A nanobody against a bacterial cupin, swap by swap

The target was a bacterial cupin type-2 domain-containing protein, possibly just one domain of it, with this sequence: MKEAKVSRKVFCTQLKGSQRFLRLLGDSNKVKGLKAGLVTLKPKESMGEHKTENKEEALIILKGSAMAYFGKNHKLKIPENSFVFIPPETLHNIKNCGSKILQYVYVTAQVVFSKSR

The starting binder was this nanobody of 126 residues: QVQLVESGGGLVQAGDSLRLSCAASGRTSDIIQMAWFRQAPGKEREFVAAINVPTDSTYYADSVRGRFTISKDNAKNTVNLRMNSLKSEDTAIYYCAAKTSFTDISSVIRGEKLYWGQGTQVTVSS

The two are predicted to dock like this:
């Protein structure tokens, strides 16, 4: 069987189940421009404070609602079925402050400003 | 359950480099953070480095920042610790650890509710 030698061109992954983290796109898929994952947070859990660095990030809230923290004193409640954009160099943390499971997809893309002509 | 097996320890000279690896098995899809700790004889186990798997964010103890690098290989379910510019003070048993719940990194740094490997010895001679 040579299945390990064939790169996928198009694929589909159903977003179901209760996995805490499922990587949807990453290095193992030979994808260079995007990373993506499905995150499931129980009440009171958080992704952990981190910075987007040289990446743009989008979130899609599938279930529950998120509380997004931007530094110490800025927060935004993000309801179910929302799309969120987070620009580069943004310190943030996504937390489940509700009583239901929070499930969301994130997608990141590196911002390239180099002269690649 | 998650099982962790460290490798790559050994005897080296001060100034040398060494690479530790930690292979994870079992329910690896539940792993959210991976970390390295170390314990020198007669001392408490101390935090060395951690990586948040979803974000690739990395964290280091002050004593190793700039010298050690944590990284992961998702295809092999491994986390690595590259240790450069080793000092005699780095002599310790190095433990791989994993967390399967989402929490702030401070919980990991404090060693709370982690799965642990058996450890690998690193000895740095002067």
């Amino acid at each position: 069987m040579k299945e390990a030698k064939v790169s996928r061109k198009v694929f589909c992954t159903q977003l179901k189940g209760s996995q805490r983290f499922l990587r949807l796109l990453g290095d193992s898929n030979k994808v260079k421009g995007l990373k993506a994952g499905l995150v499931t947070l129980k009440p009171k859990e958080s992704m952990g404070e981190h910075k987007t660095e040289n990446k743009e990030e989008a979130l899609i809230i599938l279930k529950g609602s998120a509380m997004a923290y931007f530094g110490k004193n800025h927060k935004l409640k993000i309801p179910e079925n929302s799309f969120v954009f987070i620009p580069p160099e943004t310190l943030h943390n996504i937390k489940n402050c509700g009583s239901k499971i929070l499930q969301y997809v994130y997608v990141t893309a590196q911002v390239v400003f180099s002269k690649s002509r | 359950q998650v099982q962790l097996v460290e490798s790559g320890g050994g005897l080296v000279q001060a100034g040398d480099s060494l690479r530790l690896s930690c292979a994870a098995s079992g329910r690896t899809s539940d792993i959210i953070q991976m970390a390295w700790f170390r314990q020198a004889p007669g001392k408490e186990r101390e935090f060395v480095a951690a990586i948040n798997v979803p974000t690739d964010s990395t964290y280091y103890a002050d004593s190793v920042r700039g010298r050690f690098t944590i990284s992961k290989d998702n295809a092999k379910n491994t986390v690595n610790l590259r240790m450069n510019s080793l000092k005699s003070e780095d002599t310790a048993i190095y433990y791989c650890a994993a967390k399967t719940s989402f929490t702030d990194i401070s919980s990991v740094i404090r060693g709370e509710k982690l799965y642990w490997g058996q450890g690998t010895q690193v000895t740095v001679s002067s």

The site combined strand residues of the target, among them Phe21, Arg23, Lys35, Val39, Leu41 and Tyr106, with loop residues, namely Arg20 and much of the stretch from Glu45 to Glu53. The nanobody met it mainly through its second and third binding loops, CDR2 and CDR3. Residues are numbered sequentially along each chain, without an antibody numbering scheme.

Nothing here was measured in an experiment; all structures and binding effects are computed predictions. Each candidate was built from, and compared with, the best design so far, which I'll call the reference.

We began in CDR1 with Asp30Ile, at an aspartate that only grazed the target's Arg20. Predicted affinity for the target fell after this swap. The candidate could not be placed on the target with confidence, so no contacts explain the drop. Perhaps a branched, greasy side chain was ill suited to this polar edge of the site. The starting design remained the reference.

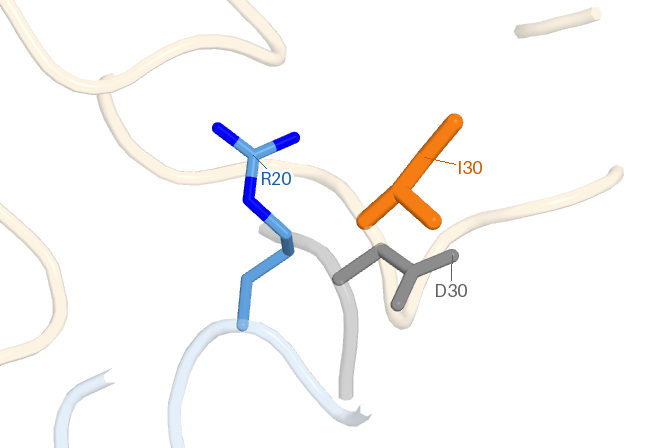
Asp30Ile near the target's Arg20, with the old side chain in gray, the new one in orange and target residues in blue. Only one of the repeated predictions is pictured each time, with dashes for its possible hydrogen bonds; the text goes by what most predictions agree on, which may be fewer bonds.

Next door came Ser29Tyr, where the serine lightly touched the target's Gln19 and Phe21. The variant showed essentially unchanged binding in the prediction. The tyrosine merely brushed Phe21, which suggests that the rings never met closely enough to gain anything. The swap was not kept.

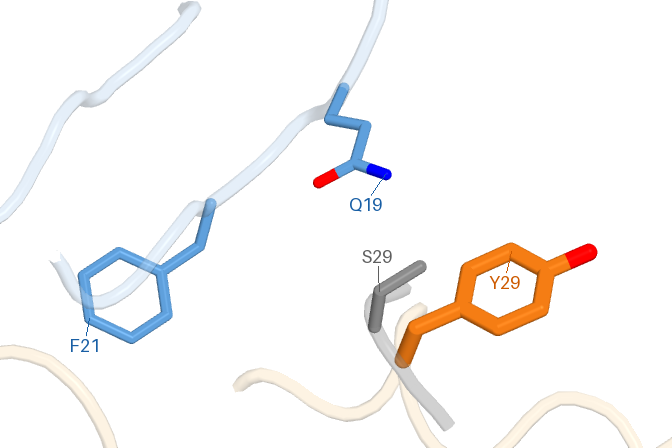
Ser29Tyr with the target's Gln19 and Phe21.

Ser57Asn/Ser101Ala/Phe102Val changed CDR2 and CDR3 together. The serines made only glancing contacts, Ser57 with the target's His50 and Ser101 with its Arg20 and Glu45, while Phe102 lay against Arg20, Val39, Leu41, Glu45, Ser46 and Met47. This variant was predicted to bind the target worse, and its position was uncertain. Shrinking such a well-surrounded ring to valine was a plausible cause, but with three swaps at once the blame could not be assigned. We stayed with the starting design.

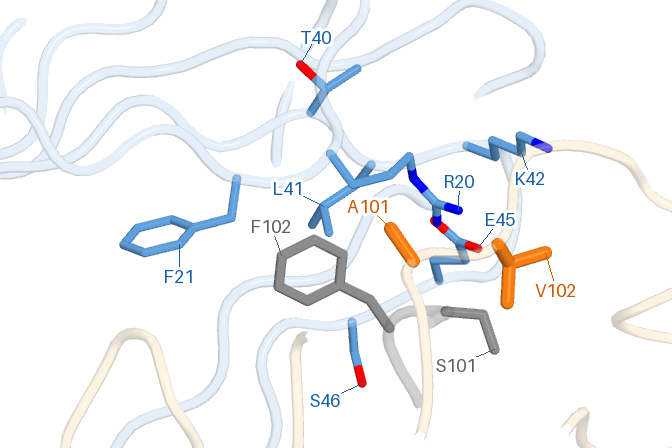
Phe102Val and Ser101Ala, laid onto the earlier design's pose, with target residues including Arg20, Leu41, Glu45 and Ser46.

Back in CDR1, Gln33Tyr replaced a glutamine that had no lasting contact with the target. In this variant, the modelled interaction was strengthened. The tyrosine itself just reached the target's Met47 and Gly48, and the clearer gains were in CDR3. The backbones of the binder's Thr103 and Asp104 formed hydrogen bonds to the target's Ser46, and Asp104 also bonded to Asn93. The ring may therefore have worked indirectly, by helping CDR3 settle against the target loop. This candidate became the reference.

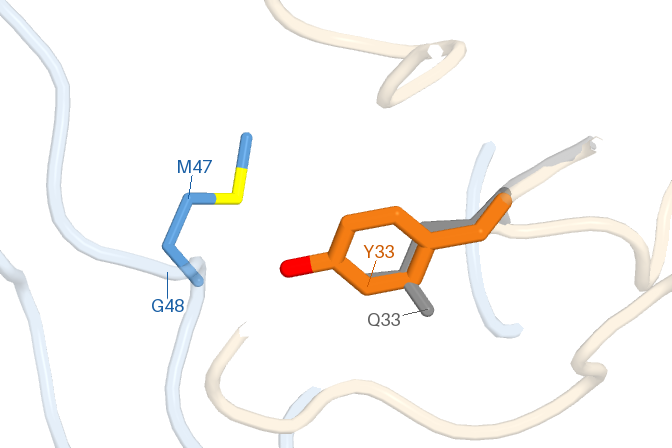
Gln33Tyr with the target's Met47 and Gly48.

Then came Ser57Tyr, at the CDR2 serine that skimmed the target's His50. This form of the binder was predicted to grip the target more tightly. The tyrosine rested against His50, Lys51 and Glu53. A broad ring can cover a histidine and the carbon stems of charged side chains, so it probably used surface that serine was too short to reach. The swap joined Tyr33 in the reference.

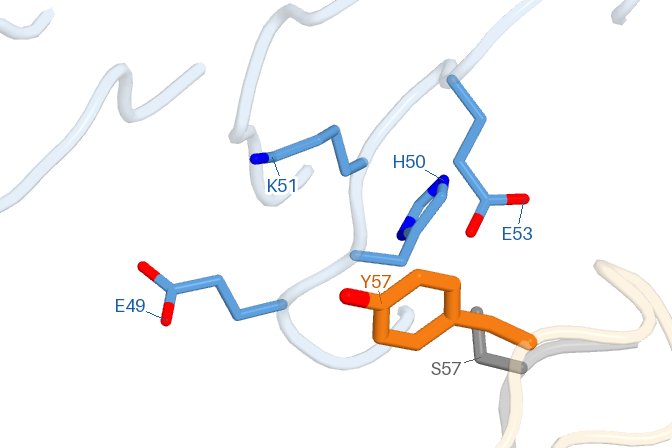
Ser57Tyr beside the target's Glu49, His50, Lys51 and Glu53.

Asp104Tyr altered the CDR3 aspartate that hydrogen-bonded to the target's Ser46 and Asn93. This swap sharply weakened predicted affinity. The whole binder shifted, and the tyrosine ended up against the target's Glu49 and Lys72. The binder's Tyr33 and Asn52 found new contacts, but Val53 and Pro54 lost their backbone hydrogen bonds to the target's Arg23 and Tyr106, and Thr55 left Met47. The binder's Asp30 also came near the like-charged Glu45 of the target. Apparently a bulky ring could not stand in for a compact hydrogen-bond acceptor, and the reference kept Asp104.

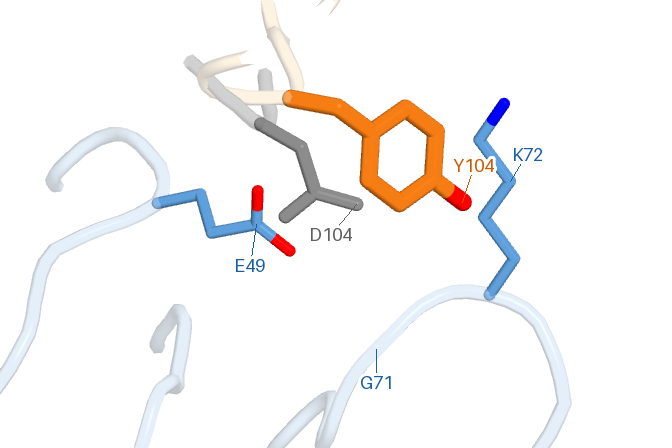
Asp104Tyr, with the old binder laid onto the new pose, near the target's Glu49, Gly71 and Lys72.

With Asp30Ser we returned to the aspartate at the fringe of the target's Arg20. Computed affinity after the swap was about the same. The serine held no steady contact, so the aspartate's charge seemed to contribute little. Taken with the isoleucine result, this suggested a position that accepted small polar residues more readily than a hydrophobic one. The reference stayed as it was.

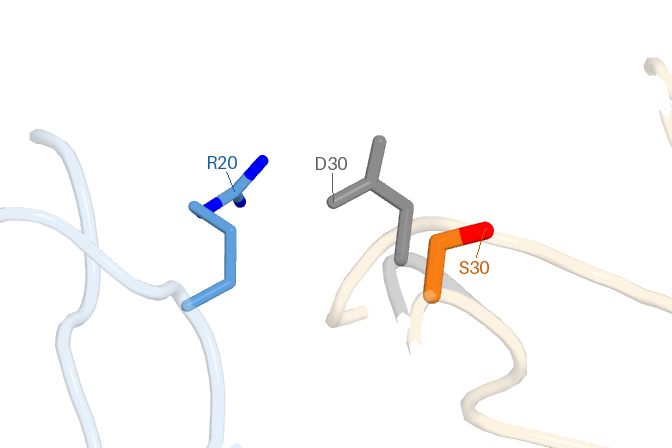
Asp30Ser near the target's Arg20.

Tyr57Glu put an acid in place of the ring lying on the target's His50, Lys51 and Glu53. The variant showed much poorer predicted binding, and no reliable arrangement of the complex emerged. Although Lys51 might have offered a charge partner, glutamate gave up the flat packing surface and would have brought negative charge near the target's Glu49 and Glu53. Either could have hurt. Tyr57 was retained.

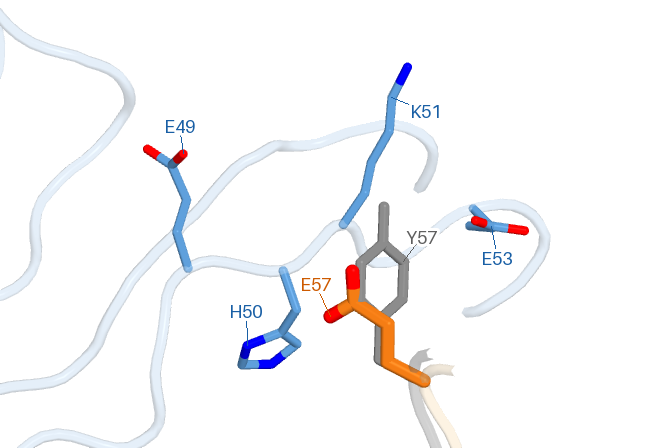
Tyr57Glu beside the target's Glu49, His50, Lys51 and Glu53.

Tyr33Leu replaced the CDR1 tyrosine that lightly touched the target's Met47 and Gly48. This variant was predicted to bind far worse, and it could not be docked convincingly. Those light contacts hardly account for so large an effect. Since tyrosine outdid both glutamine and leucine, its shape or hydroxyl, rather than greasiness alone, may have supported the neighboring loops. Tyr33 stayed.

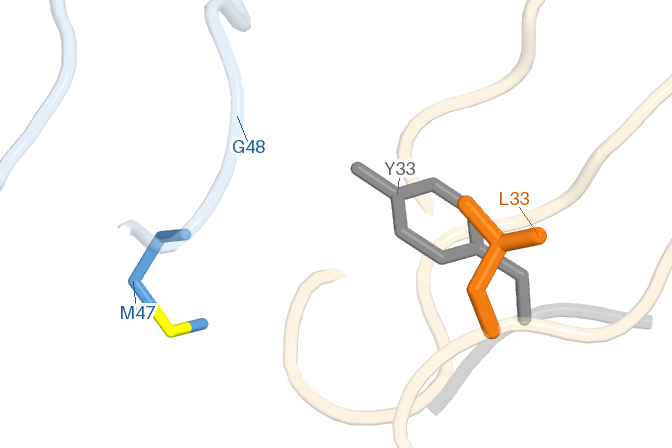
Tyr33Leu with the target's Met47 and Gly48.

Pro54Gly changed a CDR2 proline that nestled against the target's Phe21 and Met47, while its backbone hydrogen-bonded to Tyr106. In this variant, the predicted interaction was greatly weakened, with no trustworthy binding position. Glycine has no side chain to pack and allows far more backbone motion, so the swap probably cost both a hydrophobic contact and the loop's preformed shape. We kept the proline.

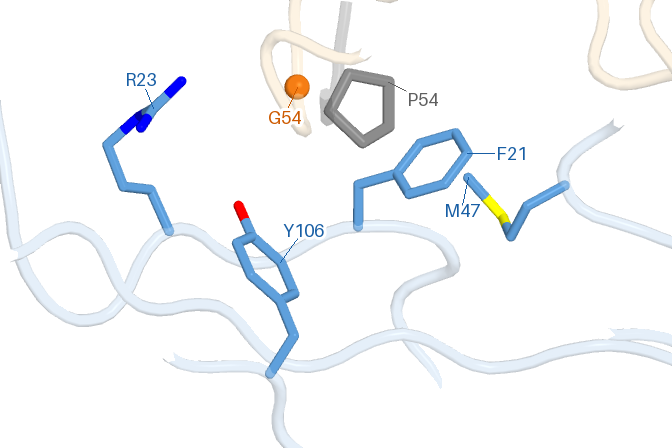
Pro54Gly among the target's Phe21, Arg23, Met47 and Tyr106.

Val53Asp/Thr55Asp/Asp104His again involved both loops. The backbone of Val53 bonded to the target's Arg23, Thr55 sat against Met47 and His50, and Asp104 bonded to Ser46 and Asn93. This form of the binder was expected to grip far less tightly, and its placement was unresolved. Acids beside the target's hydrophobic Phe21 and Met47 could have been costly, as could losing the Asp104 carboxylate, but the effects could not be separated. None of the swaps was carried forward.

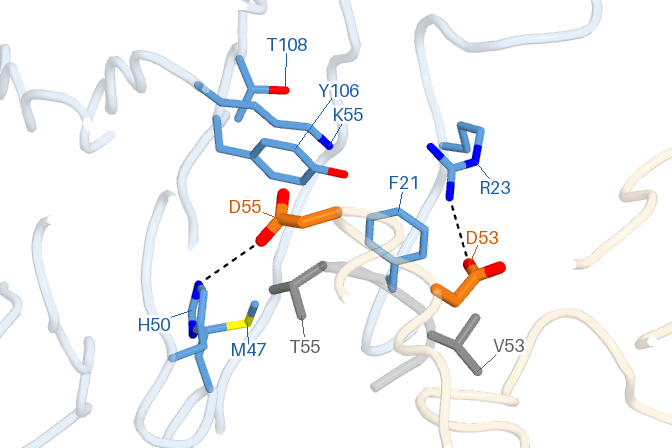
Thr55Asp and Val53Asp with target residues including Phe21, Arg23, Met47, His50 and Tyr106.

Phe102Leu changed only the CDR3 ring, which in the reference touched the target's Arg20, Val39, Leu41, Glu45 and Met47. The swap severely weakened computed affinity. Leucine held on to Arg20 alone, and the backbone hydrogen bonds from the binder's Thr103 and Asp104 to the target's Ser46 disappeared. The full ring seemed necessary both to fill this hydrophobic patch and to seat the loop, a reading consistent with the earlier valine candidate. Phe102 remained.

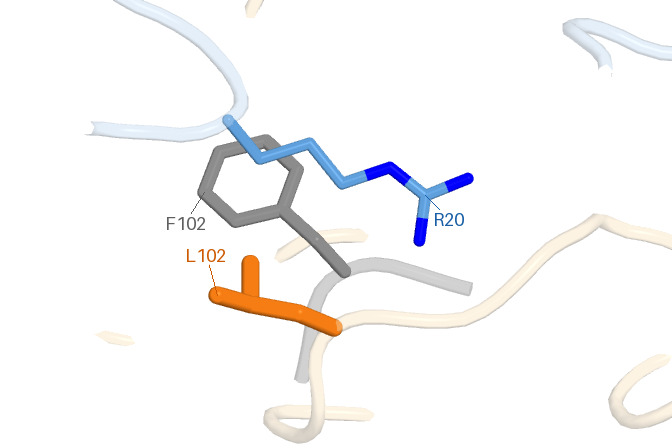
Phe102Leu, with the old binder laid onto the new pose, beside the target's Arg20.

Lys99Pro changed a CDR3 lysine that made no persistent contact with the target. Predicted affinity after this swap was greatly reduced. The proline made no steady contact either, yet the binder's Phe102 lost the target's Val39 and Met47, and Thr55 also came away from Met47. Closer packing of the binder's Asp30 on the target's Arg20 did not compensate. Proline restricts the backbone and removes an amide hydrogen, so it probably distorted the loop that presented Phe102. The reference was unchanged.

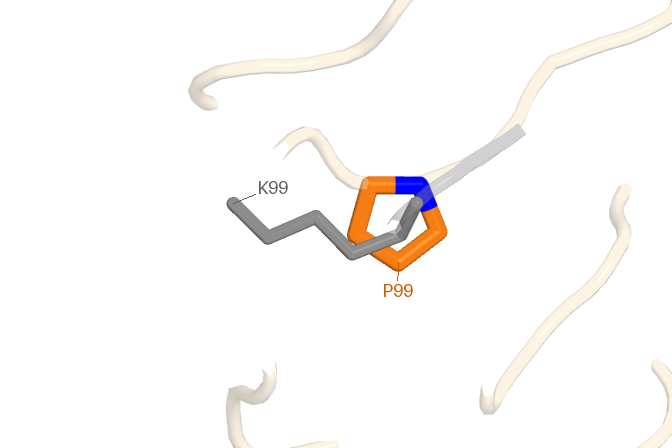
Lys99Pro, with no target residue close enough to be drawn.

Thr55Arg/Asp56Glu/Thr58Ser reworked a short stretch of CDR2. Thr55 leaned on the target's Met47 and His50, Asp56 formed a salt bridge with Lys35, and Thr58 had no stable contact. The variant showed better predicted binding. Arg55 kept the threonine's partners, reached the target's Tyr106, hydrogen-bonded to His50 and formed a salt bridge with the target's Glu57. Glu56 preserved the bridge to Lys35, and Ser58 stayed clear of the target. Elsewhere, the binder's framework Lys72 no longer sat close to the like-charged Arg23 of the target, though the Asp104 backbone bond to Ser46 was lost. Arginine, with a long stem for packing and a charged tip, offered the most visible explanation, but it was never tested alone. All three swaps entered the reference.

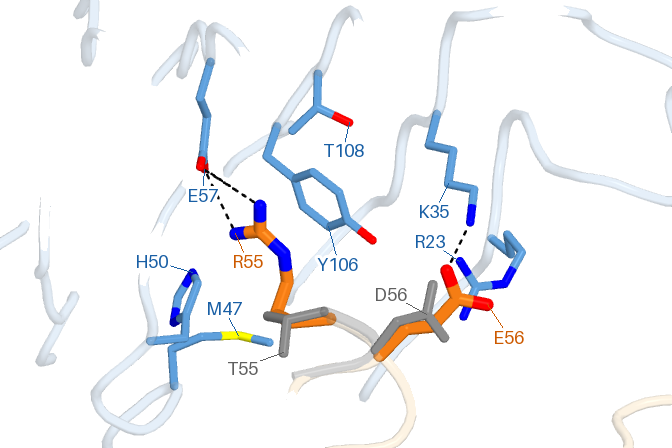
Thr55Arg and Asp56Glu with target residues including Lys35, Met47, His50, Glu57 and Tyr106.

In Arg55Tyr/Tyr57Glu/Ser101Asn, the outgoing Arg55 had engaged the target's Met47, His50, Tyr106 and Glu57. The binder's Tyr57 had covered His50, Lys51 and Glu53, and Ser101 had grazed Arg20 and Glu45. This variant was predicted to bind far worse, with no dependable model of the complex. Tyr57Glu had already been very damaging alone and might have sufficed here. Tyrosine at position 55 also could not form arginine's salt bridge, but its share, like that of Asn101, was unknown. The candidate was set aside.

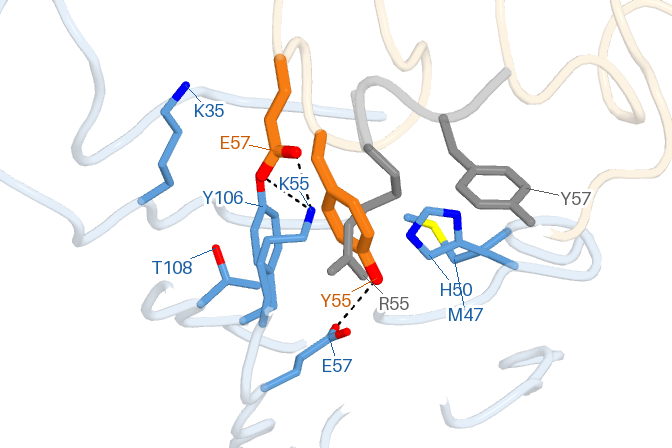
Arg55Tyr and Tyr57Glu with target residues including Lys35, Met47, His50, Glu57 and Tyr106.

The best design overall thus carried Gln33Tyr/Thr55Arg/Asp56Glu/Ser57Tyr/Thr58Ser. It was predicted to bind far better than the start, and its interface was modelled with confidence. Its sequence was: QVQLVESGGGLVQAGDSLRLSCAASGRTSDIIYMAWFRQAPGKEREFVAAINVPREYSYYADSVRGRFTISKDNAKNTVNLRMNSLKSEDTAIYYCAAKTSFTDISSVIRGEKLYWGQGTQVTVSS

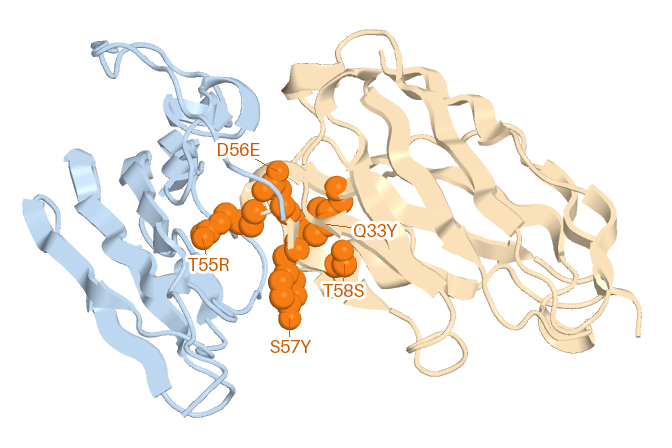
The whole final complex, with the target in pale blue, the binder in pale orange and the side chains that differ from the start as orange spheres.

So what did this target want from a binder? In CDR2, the predictions favored a rigid proline at 54 against the target's Phe21 and Met47, and tyrosine at 57 across its His50, Lys51 and Glu53. As part of a joint change, they favored arginine at 55 reaching the target's Glu57, next to an acid at 56 paired with Lys35. In CDR3, they favored phenylalanine at 102 on the target's Val39, Leu41 and Met47, and aspartate at 104, which in the final design bonded to Ser46 and Asn93 and formed a salt bridge with Lys95. Tyrosine at 33 appeared to support this arrangement, while hydrogen bonds from the binder's Asn52, Val53, Tyr59, Thr100 and Thr103 completed it.

The predictions argued against leucine in place of the rings at 33 or 102, glutamate at 57, tyrosine at 104 and isoleucine at 30. They also disfavored loosening CDR2 with glycine at 54 or constraining CDR3 with proline at 99. What they favored was well-fitted rings and matched charges, on loops that kept their shape.